# Minibinder against a transposase InsH N-terminal domain-containing protein from the PVC group

Target sequence: MMTKFDASKPIQGNLFKVMLRDIVSPEHGLVRLGNALDWGRFEEALAPVYCADNGRPSIPVRTMVGLALLKDMFGLSDQEVLDNWCKDPYWQYFCGGVFFEHEPPTDQSAMSRWRKRAGESGAMDMIKETLASIGAQTFVRAHSRTGKEMP

Starting binder sequence: MDERIEKAPARFQEFLSAARERAKKAKSPDNKEEKEEEFREFKEEFSRRTNDFLDVLDEIESQ

Folding the sequences together gives this model.
Amino acid sequence: MMTKFDASKPIQGNLFKVMLRDIVSPEHGLVRLGNALDWGRFEEALAPVYCADNGRPSIPVRTMVGLALLKDMFGLSDQEVLDNWCKDPYWQYFCGGVFFEHEPPTDQSAMSRWRKRAGESGAMDMIKETLASIGAQTFVRAHSRTGKEMP
Amino acid sequence: MDERIEKAPARFQEFLSAARERAKKAKSPDNKEEKEEEFREFKEEFSRRTNDFLDVLDEIESQ
Repeated sequence: MMTKFDASKPIQGNLFKVMLRDIVSPEHGLVRLGNALDWGRFEEALAPVYCADNGRPSIPVRTMVGLALLKDMFGLSDQEVLDNWCKDPYWQYFCGGVFFEHEPPTDQSAMSRWRKRAGESGAMDMIKETLASIGAQTFVRAHSRTGKEMP
Repeated sequence: MDERIEKAPARFQEFLSAARERAKKAKSPDNKEEKEEEFREFKEEFSRRTNDFLDVLDEIESQ
């Protein structure tokens, strides 16, 4: 009847951090998209907002922009995107994660405040342009400019 | 061939628009298990459609 339950739990809970790159497929669409995006453009645009705000400098730009992109691409609420982020290693990888995390990187209130600041910096326009750019960047511009976009 | 490449951006944008409509439908509270499976299928389709588009872009760059 001897039970050895106490000594084993701490080892099991903390010994293994899982690197996201070891468990996501490099061929997955979100992995390829995350590798193709120029996250540096967003960092440059948001640097003034991050420097002026002393509240949360620890949340990386790629994490917040990634959440905003996922929210828009999947048509989700802030809470829904955070819930899915916690369950999906591909979403964590897309947002710049290194290890799989069990807790959300931020909360709904922080996301709402971030979007207001990002709108003031022009970064929300860049996010929208990025999504349009992915879909139209290379080969629709001639057709789109000549007639299709006229009201 | 040229038509496939020419239409790829529009096809991806159509998929993104349809994705938003599917997300609106997924807000129904009934059939919770069906809703979860539908979202899983949606994520898989999203990955495939993103790959289709990125493959076209890779083709163009490698020309």

All structures and binding outcomes here came from computed predictions, not from measurements.

## The faces of the two binder helices

The first design combined p.Gln13Trp, p.Phe46Met and p.Phe53Ile, and its predicted interface was likely worse than that of the parent sequence. The binder shifted, and in helix 1, Trp13 lay against target Ala132 without glutamine's hydrogen bond to the backbone of target Leu131. In helix 2, Met46 still met target Met73 and Phe74, but Ile53 lost the ring's packing on target Ile134 and Gly135. Either loss could have mattered.

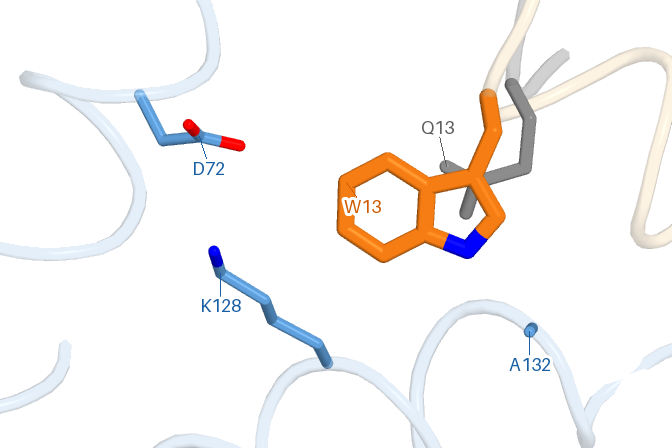
p.Gln13Trp near target Asp72, Lys128 and Ala132, with the old binder laid onto the new pose (old side chain gray, new one orange, target residues blue). Dashes in these pictures mark polar contacts in a single prediction; some don't hold up in repeat predictions, and the text doesn't count them.

With p.Phe39Tyr and p.Leu54Met, the modelled binder held the target less firmly. No reliable placement emerged. In the parent sequence, binder Phe39 nestled among target Phe74, Leu76, Asn84 and Trp91, while binder Leu54 rested on target Arg32. A hydroxyl may have been hard to accommodate in the largely nonpolar site around Phe39, although the two changes were not separated.

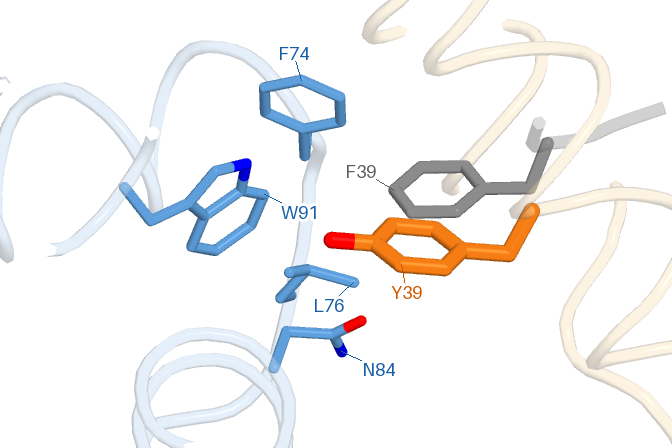
p.Phe39Tyr with target Phe74, Leu76, Asn84 and Trp91.

Relative to the parent sequence, p.Phe46Val left the predicted interaction about as strong. Valine kept the contact with target Phe74 but no longer reached target Met73. As the binder shifted, its Phe12 met target Leu131 and its Thr50 met target Leu33, while its Gln13 lost the backbone hydrogen bond. These gains and losses may have cancelled out.

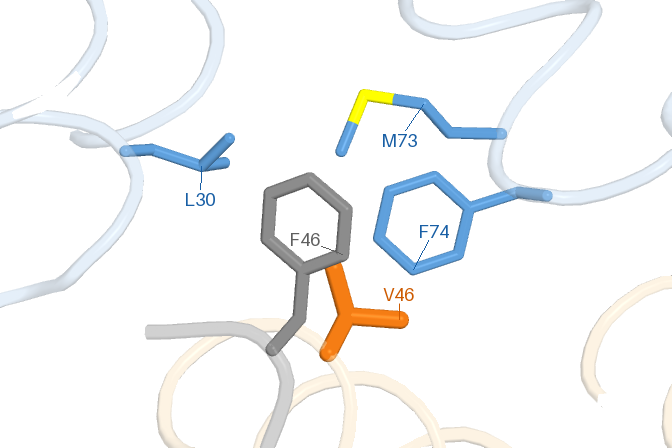
p.Phe46Val with target Leu30, Met73 and Phe74.

The computed interface for p.Pro9Asp, p.Phe39Lys and p.Thr50Phe together was likely far worse than that of the parent sequence. The binder had no dependable position. Lysine put a charge where a ring had packed among target Phe74, Leu76 and Trp91. Binder Pro9 and Thr50 had lain against target Gly135 and Gly29, close approaches that might poorly suit a charge and a bulky ring, respectively.

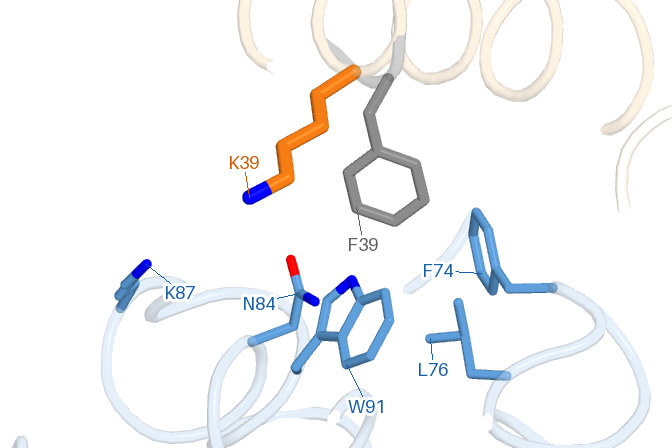
p.Phe39Lys laid onto the earlier design's pose, with target Phe74, Leu76, Asn84, Lys87 and Trp91.

## Around target His28 and Trp91

Carrying p.Ser47Leu, the binder was predicted to hold the target far less firmly. Its serine had sat against target His28 and hydrogen-bonded to the backbone of target Gly29. Leucine is larger and has no side-chain group to make that bond, which plausibly explained why no clear binding arrangement was found.

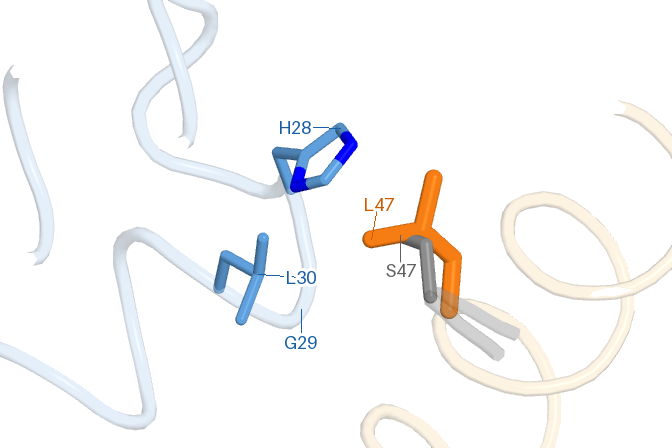
p.Ser47Leu laid onto the earlier design's pose, with target His28, Gly29 and Leu30.

At the same position, p.Ser47Asp made the predicted interaction neither stronger nor weaker. Aspartate kept both of serine's contacts and added a hydrogen bond to target His28. Binder Phe46 also reached target Leu30, while binder Asn51 stopped packing on target Arg32. The site appeared to accept a short polar residue without rewarding the extra bond, and serine stayed.

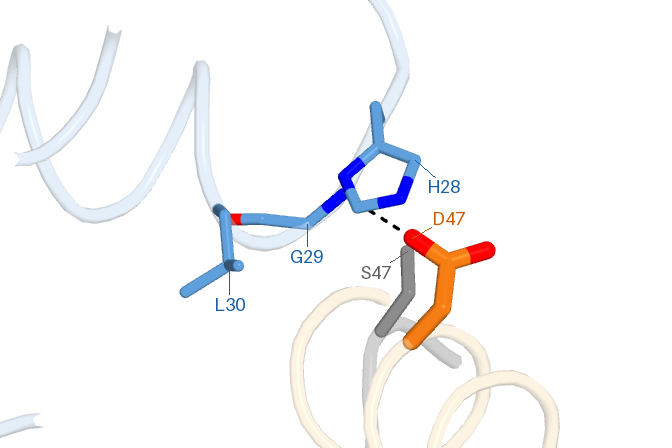
p.Ser47Asp with target His28, Gly29 and Leu30.

For p.Pro9His with p.Lys43Phe, the predicted interface was likely far worse than that of the parent sequence. The binder could not be placed with confidence. Its Lys43 had done two jobs, laying its carbon chain along target Phe74 and Trp91 and pairing its charge with target Asp88. Phenylalanine could not make that salt bridge, though histidine near target Gly135 may also have contributed.

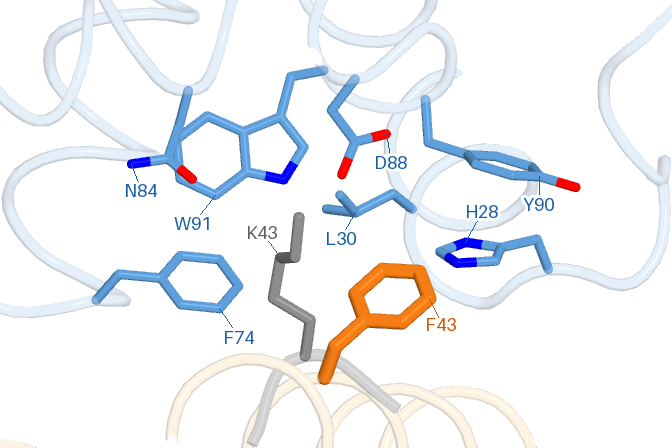
p.Lys43Phe laid onto the earlier design's pose, with target residues including Phe74, Asp88 and Trp91.

## Beside target Met73 and Leu131

With p.Pro9Val and p.Ala19Asn, the modelled binder held the target more firmly. Val9 packed against target Leu131, whereas proline had lain on target Gly135. Asn19 hydrogen-bonded to the backbone of target Met73, which alanine had only grazed. Binder Leu16 and Thr50 gained packing on target Met73 and Leu33, though binder Gln13 lost its hydrogen bond and binder Phe53 left target Ile134 and Gly135. Both new side chains seemed well matched to their partners, and this design became the parent sequence.

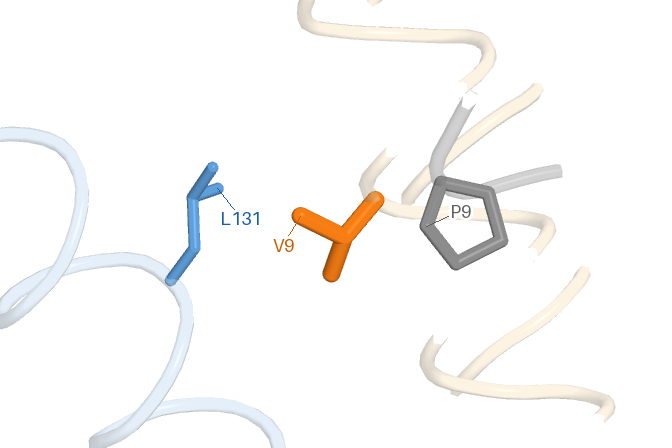
p.Pro9Val beside target Leu131, with the old binder laid onto the new pose.

Relative to this parent sequence, p.Arg20Ala, p.Phe46Val and p.Asn51Asp made the predicted interaction weaker. Ala20 gave up arginine's salt bridge and backbone hydrogen bond with target Asp72, and Val46 retained only target Phe74. Asp51 formed a salt bridge with target Arg32, but its backbone partner moved from target Glu27 to Gly29, to which binder Ser47 no longer bonded. The new charge pair may not have covered the polar contacts lost.

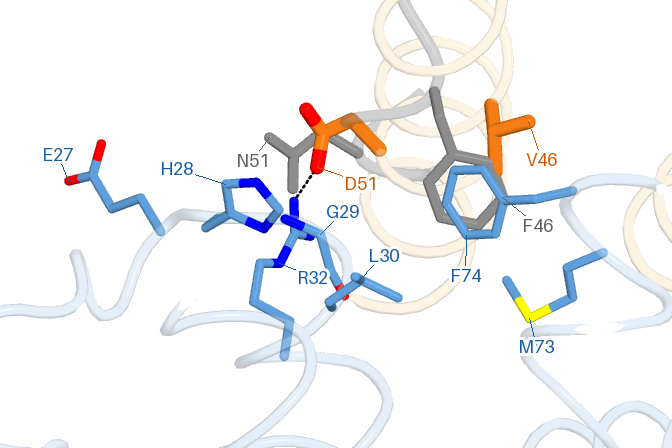
p.Asn51Asp and p.Phe46Val with target residues including Glu27, Gly29, Arg32 and Phe74.

The computed interface for p.Leu16Phe, p.Phe46Met and p.Ile60Thr was likely worse than that of the parent sequence. Phe16 lay on target Met73 as leucine had, Met46 kept target Met73 and Phe74 but lost Leu30, and position 60 made no lasting contact either way. The binder moved, breaking its Asn19 hydrogen bond and parting its Ile5 from target Phe139. Altered packing around target Met73 was one possible cause.

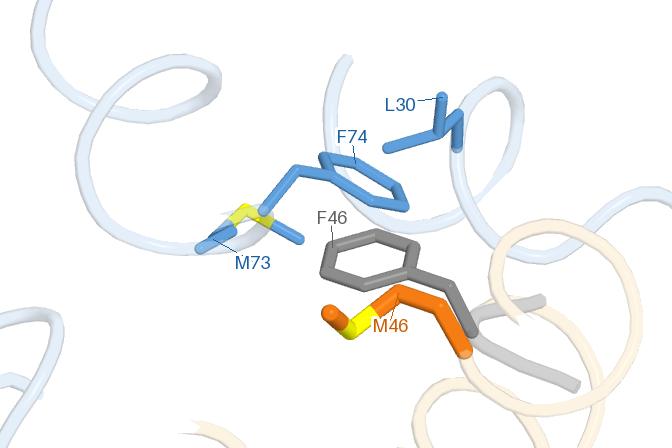
p.Phe46Met with target Leu30, Met73 and Phe74.

## Helix 2 against target Arg32 and Phe74

Given p.Asp2Lys and p.Leu54Tyr, the binder was predicted to hold the target less firmly. Position 2 touched target Phe139 with either charge. Tyr54 extended beyond target Arg32 to Leu33 and Ala36, while binder Thr50 lost its contact with Leu33. The ring may have displaced its neighbour, although the charge reversal could not be ruled out as a cause.

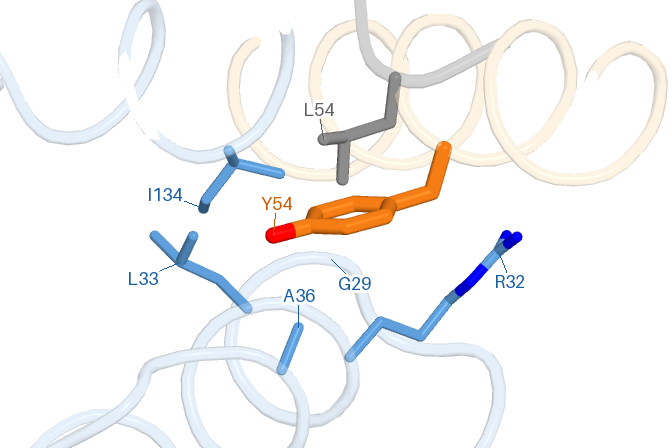
p.Leu54Tyr with target Gly29, Arg32, Leu33, Ala36 and Ile134.

Made alone on the parent sequence containing Val9 and Asn19, p.Phe46Val made the predicted interaction stronger. Valine touched target Phe74 and gave up target Leu30 and Met73, so added contacts did not explain the gain. Its effect evidently depended on the surrounding sequence, since it had been neutral in the starting binder. The result also pointed to p.Arg20Ala, p.Asn51Asp or both as the liability in the earlier combination. Val46 was carried forward.

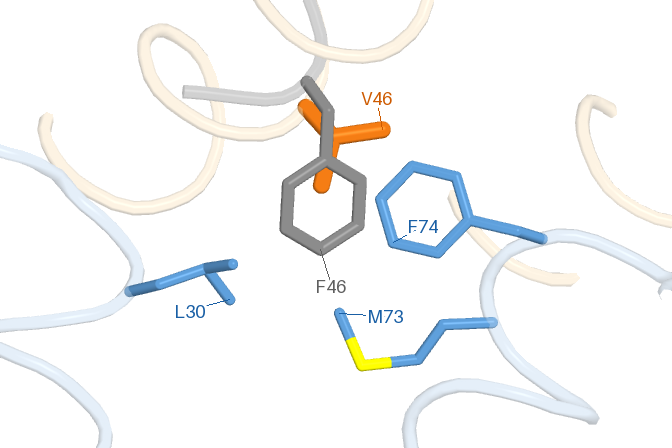
p.Phe46Val with target Leu30, Met73 and Phe74.

The predicted interface for p.Leu54Ile was likely worse than that of the parent sequence. Both side chains rested on target Arg32, so the contacts offered no explanation. Isoleucine branches closer to the backbone and favors helices less than leucine, which might have mattered here.

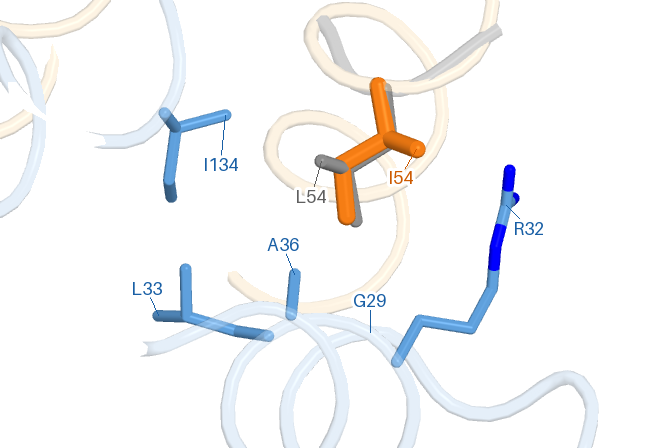
p.Leu54Ile with target Gly29, Arg32, Leu33, Ala36 and Ile134.

## The target helix around Leu131 and Gly135

With p.Val9Ala, the modelled binder held the target less firmly. Alanine no longer reached target Leu131, and binder Phe12 and Phe53 lost that residue too. Binder Gln13 picked up target Ala132, while binder Glu61 lost packing on target Arg141. Valine's extra carbons appeared to support a whole nonpolar cluster around target Leu131.

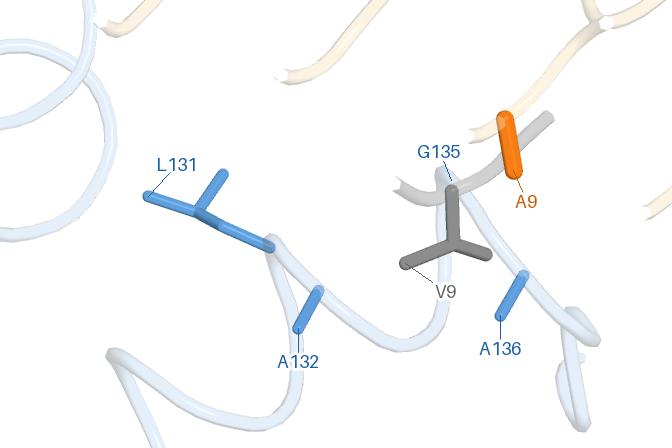
p.Val9Ala with target Leu131, Ala132, Gly135 and Ala136.

Relative to the parent sequence, p.Phe12Tyr, p.Gln13Met and p.Glu61Lys made the predicted interaction stronger. Tyr12 stayed on target Leu131, and Met13 covered target Ile127 as well as Leu131. Lys61 lay against target Gly135, giving up glutamate's salt bridge with target Arg141. Binder Ile5 moved from target Phe139 to Ala132, and binder Val9 and Leu54 reached target Lys128 and Ile134, respectively. Broader nonpolar coverage of this helix was a plausible reason, though no single change could be credited. All three entered the parent sequence.

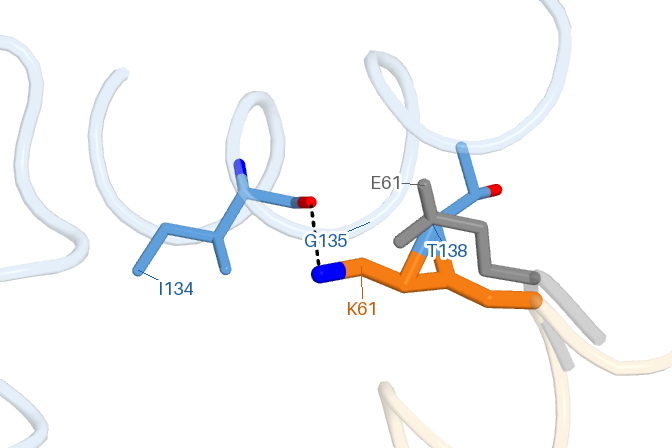
p.Glu61Lys with target Ile134, Gly135 and Thr138, with the old binder laid onto the new pose.

For p.Leu57Phe with p.Lys61Ser, the computed interface was likely far worse than that of the parent sequence. Phe57 kept target Ile134 and Gly135 and added Thr138, whereas Ser61 left Gly135 and only brushed Thr138. Binder Arg20 gained target Met124, but binder Ile5 and Val9 lost target Ala132 and Lys128. A larger ring, a shortened neighbour or both may have disturbed how the binder's helices sat against the target's.

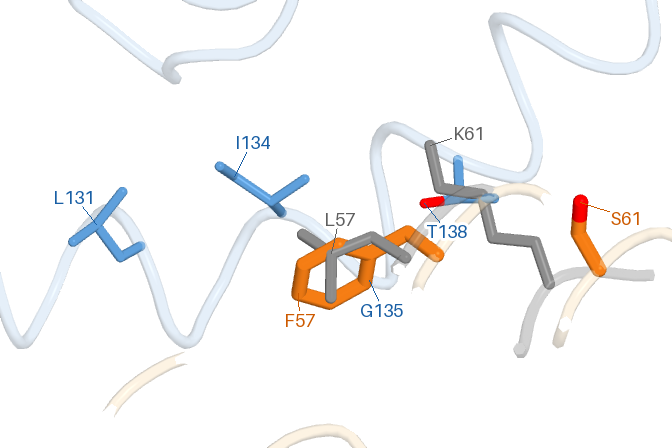
p.Leu57Phe and p.Lys61Ser with target Leu131, Ile134, Gly135 and Thr138.

## The binder loop

With p.Asn31Ser, the binder was predicted to hold the target about as firmly as before. Neither residue made a persistent contact from this loop between the helices, which fitted the lack of effect. Asparagine was retained.

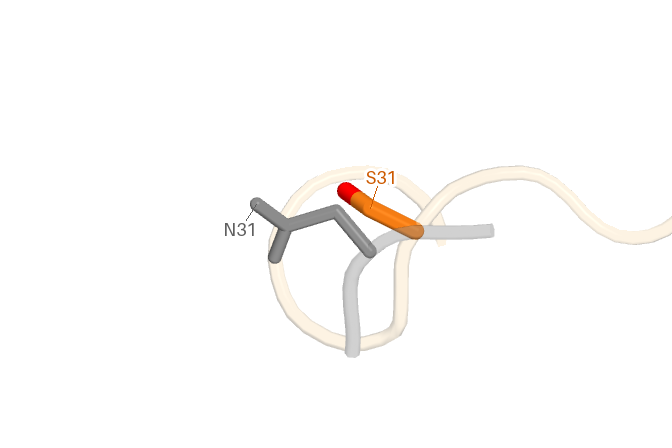
p.Asn31Ser, with no target residue close enough to be drawn.

## Packing near target Gly75 and Ile134

Together, p.Ala23Val and p.Leu57Gln made the predicted interaction far weaker than that of the parent sequence. Val23 lost alanine's close fit on target Gly75, and polar Gln57 only skimmed target Ile134 and Gly135, where leucine had packed. The binder shifted and gained a salt bridge from its Lys27 to target Glu80, but its Ile5 and Val9 lost packing along target Lys128, Leu131 and Ala132. Crowding at one site or lost nonpolar contact at the other could have been responsible.

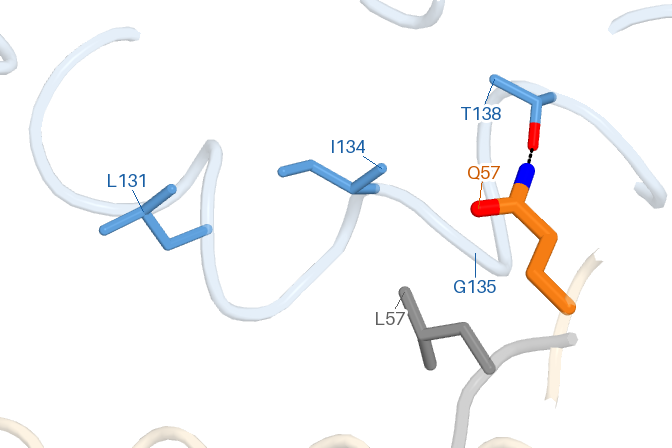
p.Leu57Gln with target Leu131, Ile134, Gly135 and Thr138.

The predicted interface for p.Tyr12Ile with p.Met13Val was likely far worse than that of the parent sequence. Ile12 left target Leu131 and just grazed Ile134, while Val13 lost methionine's contacts with target Ile127 and Leu131. The binder moved, and its Ile5 and Val9 also lost packing on this target helix. Being nonpolar was apparently not enough, as the shorter, branched pair lacked the reach of the residues it replaced.

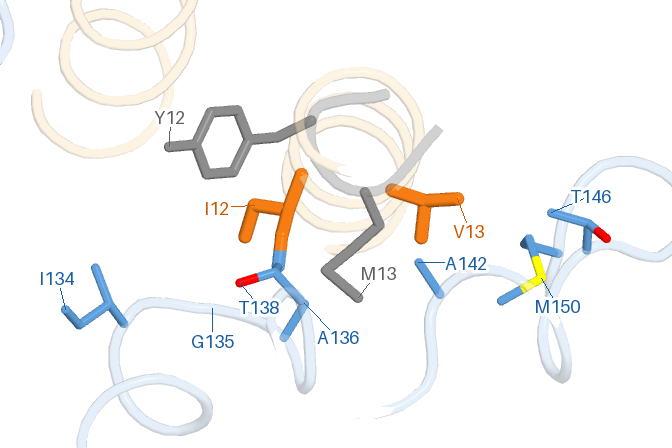
p.Met13Val and p.Tyr12Ile with target residues including Ile134, Gly135 and Thr138, with the old binder laid onto the new pose.

## The overall interface

The best design carried p.Pro9Val, p.Phe12Tyr, p.Gln13Met, p.Ala19Asn, p.Phe46Val and p.Glu61Lys. It had a confidently modelled interface and was predicted to bind far better than the starting binder.

Final binder sequence: MDERIEKAVARYMEFLSANRERAKKAKSPDNKEEKEEEFREFKEEVSRRTNDFLDVLDEIKSQ

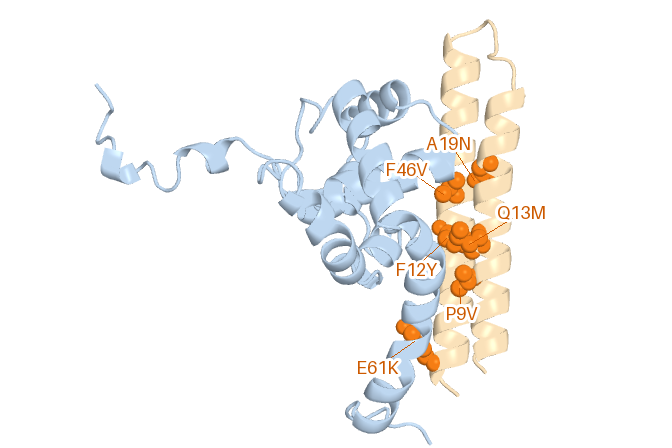
The whole final complex, with the target pale blue, the binder pale orange and side chains that differ from the start as orange spheres.

The predictions favored nonpolar coverage of the target helix around Ile127, Leu131 and Ile134. On the binder, this meant valine rather than alanine at 9, an aromatic ring at 12, a long flexible methionine at 13, and leucines at 54 and 57. Around target Met73 and Phe74, they favored binder Phe39, a compact valine at 46, a small alanine at 23, and Asn19 bonded to the target backbone.

The favored polar contacts were binder Lys43 with target Asp88, a short polar residue at binder position 47 beside target His28 and Gly29, and binder Asn51, Asp55 and Asp58 around target Arg32. They also leaned toward keeping binder Arg20 beside target Asp72.

The clearest things to avoid in the binder were leucine at 47, alanine at 9 and isoleucine at 54, each tested alone. Evidence from combined changes also argued against a charge or hydroxyl at 39, removing the charge at 43, shortening 12 and 13, and a ring or polar group at 57. Extra contacts alone did not reliably improve the predicted binding.